Mutating a helical minibinder against a YjbQ family protein

The starting design was a 69-residue minibinder that laid two helices across the strands and neighbouring helical surface of its target, a YjbQ family protein from the bacterial candidate phyla. The structures and the binding outcomes described here all came from computation, and none was measured.

Target sequence: MRVYHASVTVRGEEHFEISDVTKSVSSAVHDSGIRQGIAVVNALHTTCALFVNEFQGALVDDLKALVTRLGHADAHLGNALLGRSIALGVRDGELVLGRFQSIIFAELDGPRQRELAVQVIGE

Starting design: SEDLRQLIGMTLARMRELEGIKAYYESQLGGPDPEFARIIIAQIETRLAELEVQLQMLVDAYEADEANQ

Predicted starting complex, target first:
Amino acid sequence: MRVYHASVTVRGEEHFEISDVTKSVSSAVHDSGIRQGIAVVNALHTTCALFVNEFQGALVDDLKALVTRLGHADAHLGNALLGRSIALGVRDGELVLGRFQSIIFAELDGPRQRELAVQVIGE
Amino acid sequence: SEDLRQLIGMTLARMRELEGIKAYYESQLGGPDPEFARIIIAQIETRLAELEVQLQMLVDAYEADEANQ
Repeated sequence: MRVYHASVTVRGEEHFEISDVTKSVSSAVHDSGIRQGIAVVNALHTTCALFVNEFQGALVDDLKALVTRLGHADAHLGNALLGRSIALGVRDGELVLGRFQSIIFAELDGPRQRELAVQVIGE
Repeated sequence: SEDLRQLIGMTLARMRELEGIKAYYESQLGGPDPEFARIIIAQIETRLAELEVQLQMLVDAYEADEANQ
């Protein structure tokens, strides 16, 4: 069993911003050479969020409405409620994701540069 | 492996943190905005369910790694 470590940097220019980080995480899986296992991704900061959902235009508006309802200054609650850690299967060297699923990073207290810890575990 | 033990530990610590936040909002059910508290509790329960799946994946990997030792 091998463990591969990588870091993904996400840079945002806005106070609230979402981005699709699927390609960056997939690149880490490819670089690991691991074909069967799991990929764990952790957001290393408590004022951002990391989760899997469809990445579409309406998602931005829905997330803004949710953050507004949580209270304007409470990025820590957004981190707790949206999540900051995901685990996905790795099969045949690829992330196991649903057809329309993306790995989404949300900046809740930007502009900031953030780090995601990627660990790929398997064979 | 040490990395798997650390990931399991991090997952458990995260679950404990969420249980604390849930408990706070449960105490707010008698307060001025019980509907907001219920919404927050439901979201936390969803996150906890996801972390339980993550924990099981990590434990399964840990046990597979130990069996090969």

On the binder's first helix, Asp3, Leu4 and Leu7 rested on the target's strand residues Val3, Ile121, Val40 and Gln119. Further along, Arg14 and Glu17 met the target's loop residue Arg84, and Leu18 lay against its Ala80. The second helix ran back the other way, with Phe36 on the target's Arg69 and Leu70, and Ile40, Ile44 and Arg47 around its Leu81. The binder's Gln54 and Met57 then crossed the strand running from Ser85 to Leu88, and Asp65 reached the target's Met1.

The first mutant changed the binder's phenylalanine 36 to histidine, arginine 47 to glycine and methionine 57 to phenylalanine. Phe36 had covered the target's Arg69 and Leu70, Arg47 had lain on Leu81 and Leu82 while hydrogen bonding to the Leu81 backbone, and Met57 had sat on Ile38, Ala87 and Leu88. It ranked far lower than the starting design and was dropped. The model could not place it reliably, so there were no new contacts to interpret. Glycine tends to weaken a helix, and a rigid ring may not fit where methionine did, but the three effects could not be separated.

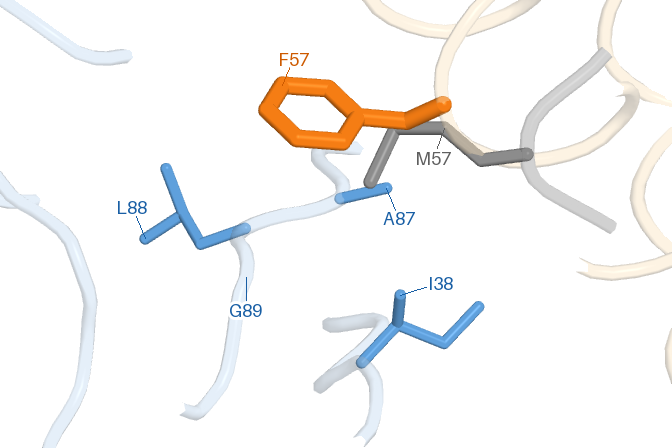
Methionine 57 to phenylalanine near the target's Ile38, Ala87, Leu88 and Gly89, with the old side chain in gray, the new one in orange and target residues in blue. In every panel, a dashed line is a polar contact in that particular model; a bond that most other predictions lack is treated as absent in the text.

Next, the binder's isoleucine 39 went to leucine, glutamine 43 to methionine and arginine 47 to glutamine. Ile39 had only grazed the target's Arg69, and Gln43 its Leu81, while Arg47 held Leu81 and Leu82. This mutant outperformed the start in silico and became the best design so far. Leu39 remained peripheral and Gln47 kept the backbone hydrogen bond, while Met43 settled against the target's Leu66 and Leu81. A flexible nonpolar chain suits a pair of leucines, which made Met43 a plausible contributor, although it was never tested alone.

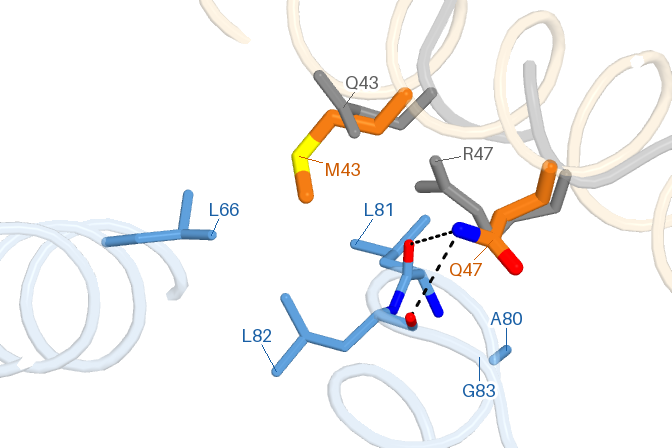
Arginine 47 to glutamine and glutamine 43 to methionine, with the target's Leu66 and Ala80 through Gly83.

On that background, glutamate 17 was changed to lysine and methionine 57 to alanine. Glu17 had formed a salt bridge with the target's Arg84, and Met57 had covered the strand surface around Ala87. The pair was predicted to be very harmful, and no dependable binding mode emerged. Lysine would put like charges together and alanine would leave a hydrophobic patch bare, so either could have been responsible.

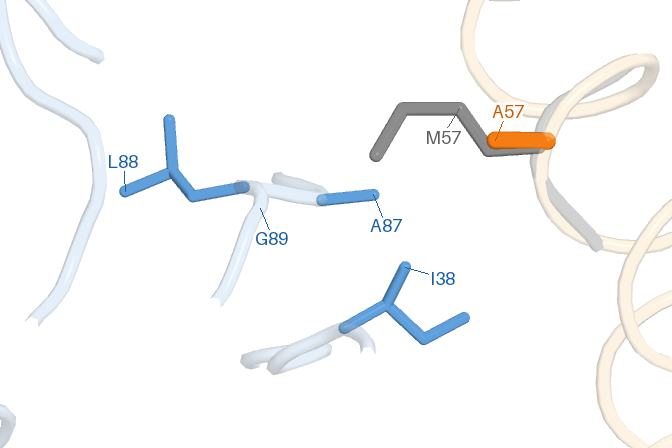
Methionine 57 to alanine, laid onto the earlier design's pose, with the target's Ile38, Ala87, Leu88 and Gly89.

Another mutant took aspartate 3 to tyrosine and phenylalanine 36 to tyrosine. Asp3 had touched the target's Val3 and hydrogen bonded to its His5, and Phe36 had rested on Arg69 and Leu70. It underperformed badly in silico. Tyr3 gave up His5 and reached the target's Gln119 and Ile121, while Tyr36 kept only Arg69. The binder's Gln54 picked up Ile86, but its Leu7, Leu18 and Gln47 each lost a contact, suggesting that the added bulk had shifted the helices.

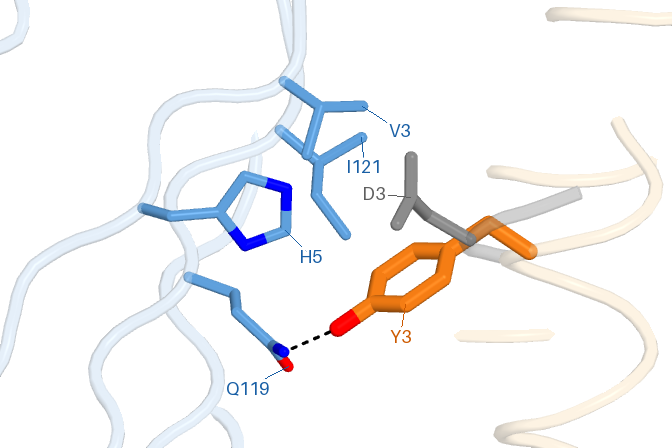
Aspartate 3 to tyrosine, with the target's Val3, His5, Gln119 and Ile121.

Arginine 14 to glutamate was then tried alone. The binder's arginine had hydrogen bonded to the target's Ala80 backbone, but it also lay against Arg84, bringing two positive charges close. The mutation was predicted to be helpful, and this became the best design so far. Glu14 still leaned on Arg84 and now hydrogen bonded to the target's Ser85. No salt bridge appeared, so relief of the repulsion was the likeliest explanation.

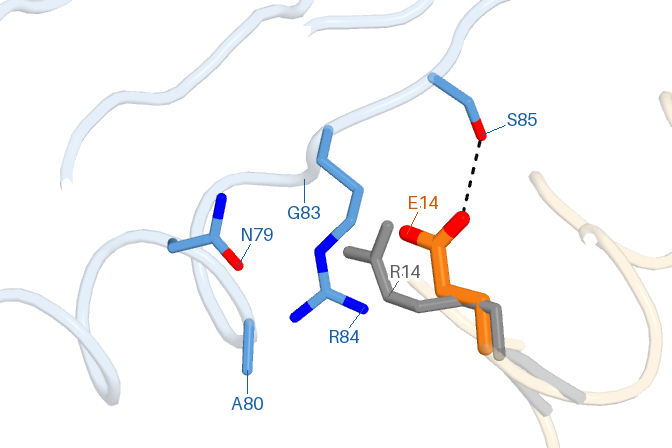
Arginine 14 to glutamate, with the target's Asn79, Ala80, Gly83, Arg84 and Ser85.

The binder's leucine 58, which only brushed the target's Ile38 and Val40, was changed to lysine. The mutant ranked about level with the best design so far and was not kept. Lys58 lay against Val40, presumably through its aliphatic stem, and a few neighbouring contacts were traded. This position seemed peripheral enough to accept a charge.

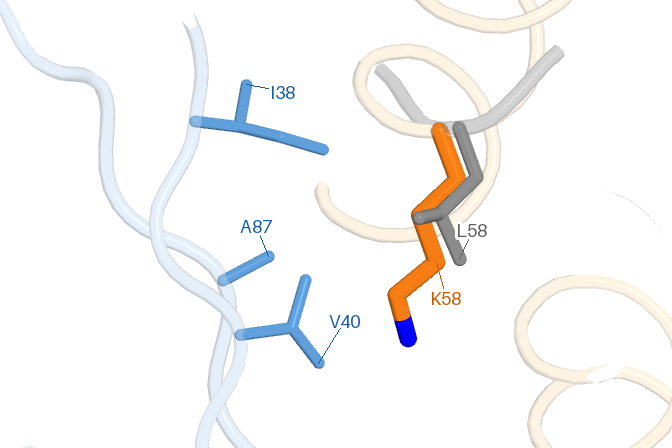
Leucine 58 to lysine, with the target's Ile38, Val40 and Ala87.

Phenylalanine 36 to aspartate replaced the ring that sat on the target's Arg69 and Leu70. The change was predicted to be harmless but brought no gain, so phenylalanine stayed. Asp36 formed a salt bridge with Arg69 and still touched Leu70, which the binder's Ile40 now reached too. An arginine offers both a nonpolar stem and a charged tip, and pairing with the tip apparently made up for losing the ring.

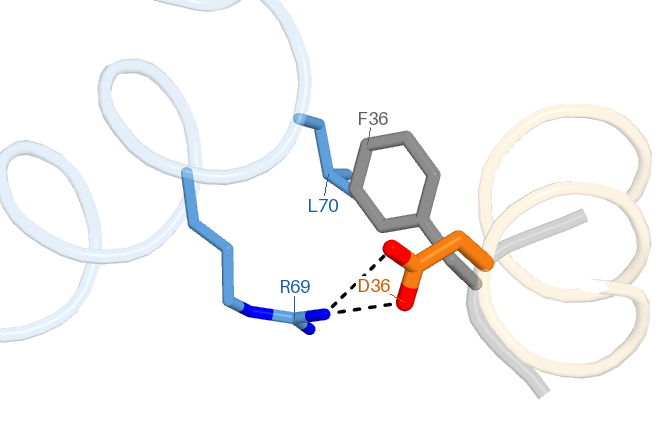
Phenylalanine 36 to aspartate, with the target's Arg69 and Leu70.

Phenylalanine 36 to tryptophan came together with isoleucine 40 to arginine and alanine 64 to arginine. Besides the Phe36 contacts with the target's Arg69 and Leu70, these positions had supplied Ile40 against Leu81 and a glancing touch of Ala64 on Met1. The mutant ranked far lower. Trp36 found no stable contact, Arg40 lay on the target's Leu77 instead of Leu81, and Arg64 stayed marginal. The binder's Tyr25 gained Leu77, but Met43 lost Leu66. A large ring and a charge among these leucines may have disrupted the hydrophobic packing.

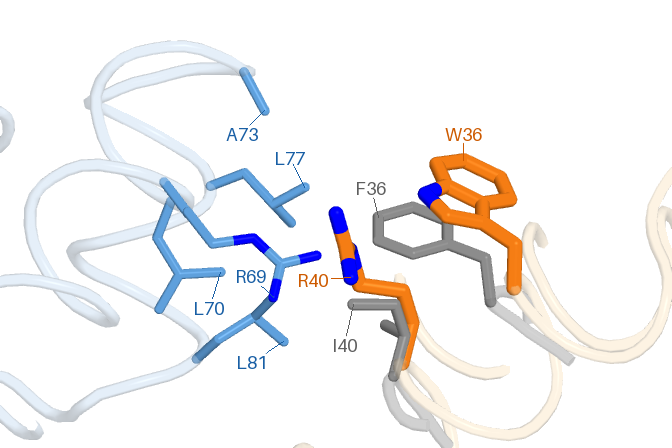
Isoleucine 40 to arginine and phenylalanine 36 to tryptophan, with the target's Arg69, Leu70, Ala73, Leu77 and Leu81.

Leucine 18 to phenylalanine altered the binder residue resting on the target's Ala80. On its own, this mutation was predicted to be strongly harmful. Phe18 touched both Ala80 and Arg84, and the binder's Glu14 even gained a salt bridge to Arg84, so the contacts did not explain the result. The ring may simply have been too bulky for the spot.

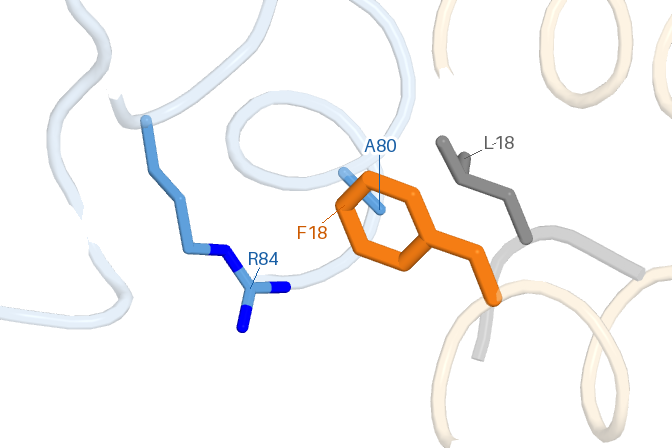
Leucine 18 to phenylalanine, with the target's Ala80 and Arg84.

Glutamine 47 to asparagine shortened a binder side chain that, in the best design so far, touched the target's Leu81 and hydrogen bonded to the backbone of Leu81 and Leu82. The ranking was essentially unchanged, and glutamine was retained. Asn47 bonded to the Ala80 backbone instead, and the binder's Glu14 added a bond to the Arg84 backbone. This stretch of the target appeared to offer several interchangeable polar partners.

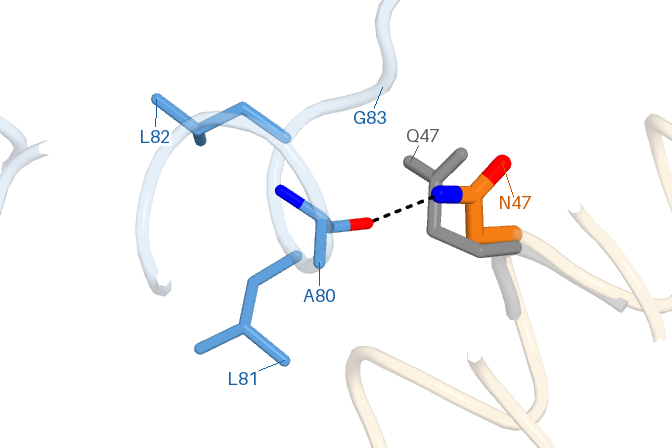
Glutamine 47 to asparagine, with the target's Ala80, Leu81, Leu82 and Gly83.

The next mutant combined methionine 10 to glutamine, glutamate 14 to arginine and glutamine 47 to arginine. Met10 had skimmed the target's Asn42 and Leu44, Glu14 had engaged Arg84 and Ser85, and Gln47 had held the Leu81 and Leu82 backbone. In silico it underperformed by a wide margin. Gln10 made little contact, and both arginines returned to roughly their starting interactions. That put the binder's Arg14 beside the target's Arg84 again, the leading suspect given the earlier single mutation.

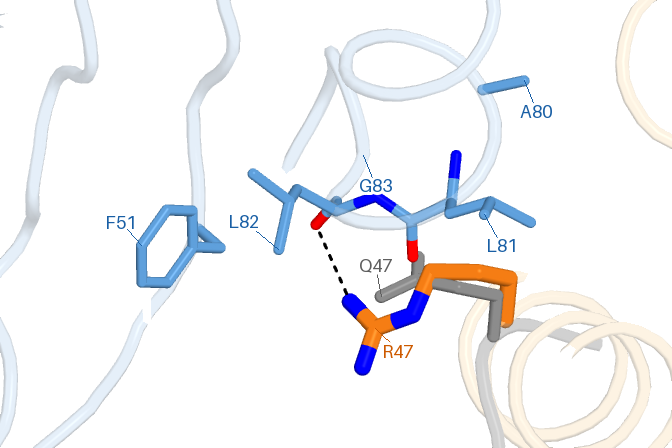
Glutamine 47 to arginine, with the target's Phe51 and Ala80 through Gly83.

Lysine 22 to arginine was paired with isoleucine 44 to alanine. The binder's Lys22 had no persistent contact with the target, whereas Ile44 had pressed on Leu81. This mutant ranked higher and became the best design so far. Arg22 likewise stayed clear of the target and Ala44 hardly reached Leu81, yet the binder's Phe36 gained the target's Ala73 and Met43 gained Leu70. The smaller side chain may have let the second helix seat more snugly, though a contribution from Arg22 could not be excluded.

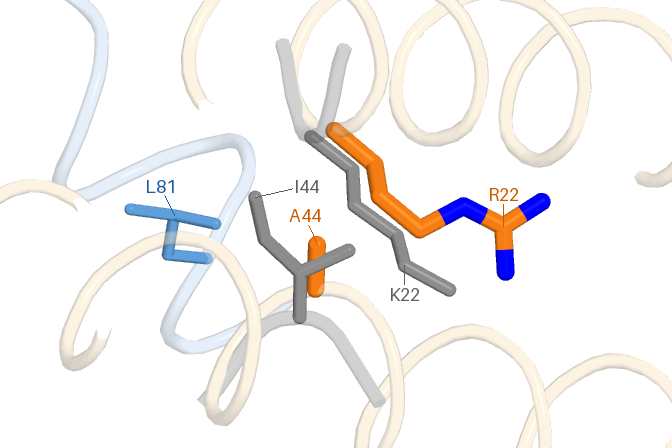
Isoleucine 44 to alanine and lysine 22 to arginine, with the target's Leu81.

Glutamine 47 to arginine was then tested alone, in a design where Gln47 only lightly touched the target from Ala80 to Gly83. It was predicted to be harmless, with no advantage, and was not adopted. Arg47 lay on Gly83 and hydrogen bonded to Ser85, while the binder's Phe36 lost Arg69 and Leu70. Gains and losses may have cancelled, and arginine at this position did not look like a liability in itself.

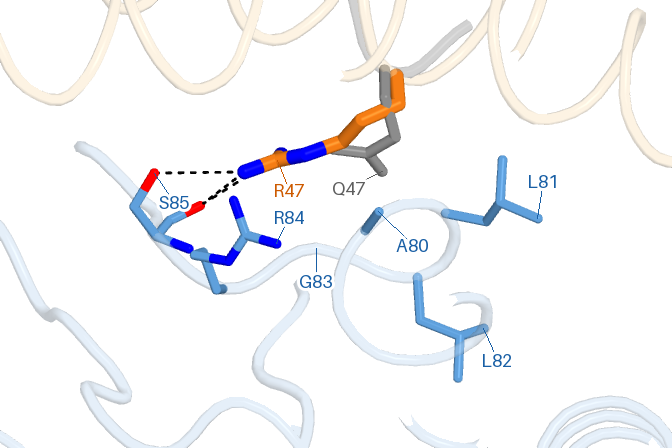
Glutamine 47 to arginine, with the target's Ala80 through Ser85.

Aspartate 3 to phenylalanine, leucine 39 to tryptophan and isoleucine 40 to phenylalanine were introduced together. Asp3 had engaged the target's Val3 and His5, Leu39 had grazed Leu66 and Arg69, and Ile40 had rested on Leu81. The mutant ranked far below the best design so far. Every ring found partners on the target: Phe3 spread over Val3, His5, Gln119 and Ile121, Trp39 met Arg69, and Phe40 reached Leu66, Leu70 and Leu81. However, the His5 hydrogen bond disappeared, the binder's Leu7 lost Gln119, and its Phe36 lost Leu70 and Ala73. The rings probably crowded out existing packing.

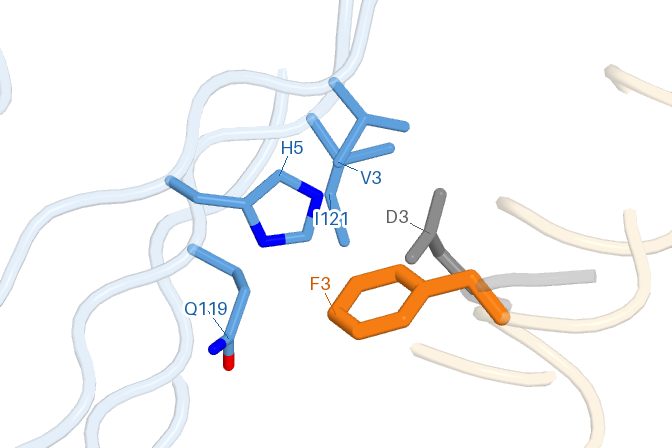
Aspartate 3 to phenylalanine, with the target's Val3, His5, Gln119 and Ile121.

Glutamate 14 to methionine accompanied phenylalanine 36 to tyrosine. Glu14 had contacted the target's Arg84 and Ser85, and Phe36 its Arg69, Leu70 and Ala73. Together they were predicted to be harmless, and the best design so far stood. Met14 lay along Arg84 and Ser85, Tyr36 kept Arg69 and Leu70 and bonded to the Leu70 backbone, and the binder's Leu39 closed on Arg69. Unless the mutations offset each other, position 14 did not need a negative charge, and Tyr3 became the likelier culprit in the earlier double tyrosine mutant.

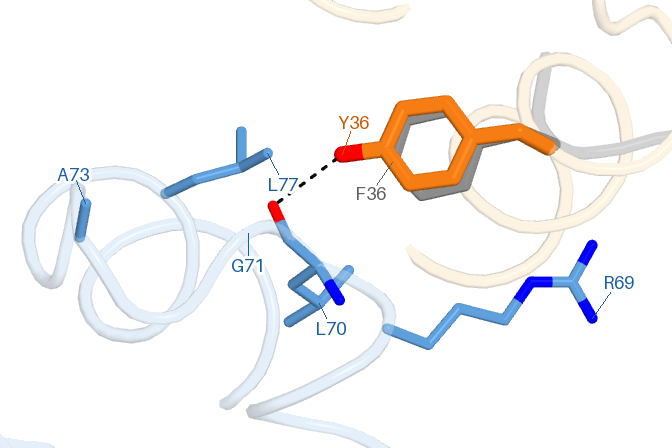
Phenylalanine 36 to tyrosine, with the target's Arg69, Leu70, Gly71, Ala73 and Leu77.

A further mutant changed glutamate 14 to lysine, leucine 18 to methionine and alanine 61 to glycine. Glu14 had sat against the target's Arg84 and Ser85, Leu18 on Ala80 and Leu81, and Ala61 just within reach of Met1 and Ile38. The combination was predicted to be very harmful. Lys14 hydrogen bonded to Asn42 and Ser85 but lay against Arg84, Met18 kept the leucine's partners, and Gly61 made no lasting contact. The binder also lost its hydrogen bonds from Asp3 to His5 and from Gln54 to the Ala87 backbone, though Gln54 gained one to the Ser85 backbone. Renewed charge repulsion and a glycine within a helix were both plausible causes.

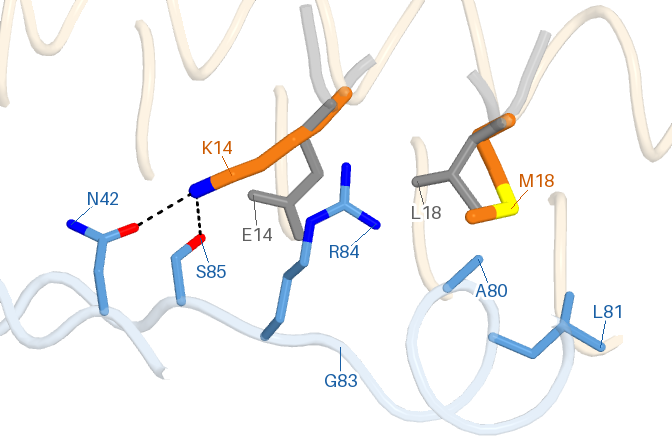
Glutamate 14 to lysine and leucine 18 to methionine, with the target's Asn42, Ala80, Leu81, Gly83, Arg84 and Ser85.

Glutamate 17 to glutamine neutralized the binder residue that formed the salt bridge with the target's Arg84. It ranked about the same and was not carried forward. Gln17 hydrogen bonded to Arg84, suggesting that a neutral polar partner was sufficient.

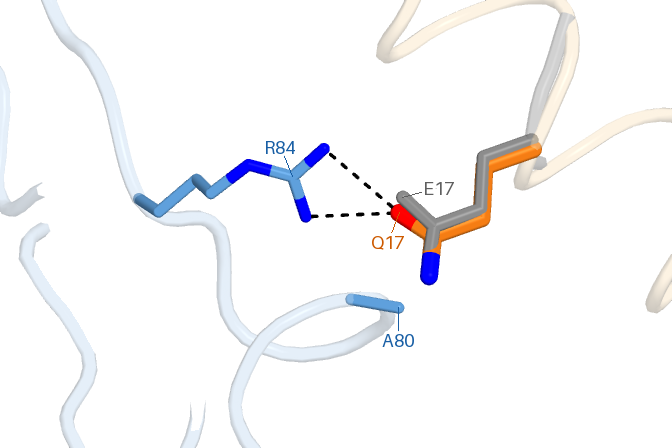
Glutamate 17 to glutamine, with the target's Ala80 and Arg84.

The best design overall therefore carried arginine 14 to glutamate, lysine 22 to arginine, isoleucine 39 to leucine, glutamine 43 to methionine, isoleucine 44 to alanine and arginine 47 to glutamine. It ranked far higher than the starting design, and its interface was predicted with confidence.

Final design: SEDLRQLIGMTLAEMRELEGIRAYYESQLGGPDPEFARLIIAMAETQLAELEVQLQMLVDAYEADEANQ

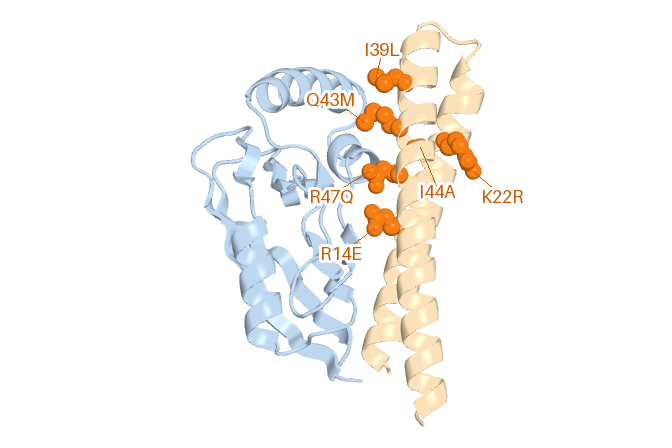
The whole final complex, with the target in pale blue, the binder in pale orange and the side chains that differ from the start as orange spheres.

Against this target, the predictions favored moderately sized nonpolar side chains over the helical patch from Leu66 to Leu81, supplied by the binder's Leu18, Ile21, Ile40 and Met43, with a small residue at 44 in the best combination. Beside the target's Arg84, they favored glutamate at binder position 14, with methionine apparently acceptable, and glutamate or glutamine at 17. On the target's strands, the best design kept Asp3 bonded to His5, Leu4 and Leu7 on Ile121 and Val40, Gln54 along Ser85 to Ala87, and Met57 on Ala87 and Leu88. Binder positions 36, 47 and 58 allowed some variety, accepting phenylalanine, aspartate or tyrosine at 36, glutamine, asparagine or arginine at 47, and leucine or lysine at 58.

The predictions argued most clearly against a positive charge at binder position 14 and phenylalanine at 18. Lysine at 17, aromatic rings at 3, larger residues at 40, glycine within the helices and replacements for Met57 also looked worth avoiding, although each was tested only alongside other mutations.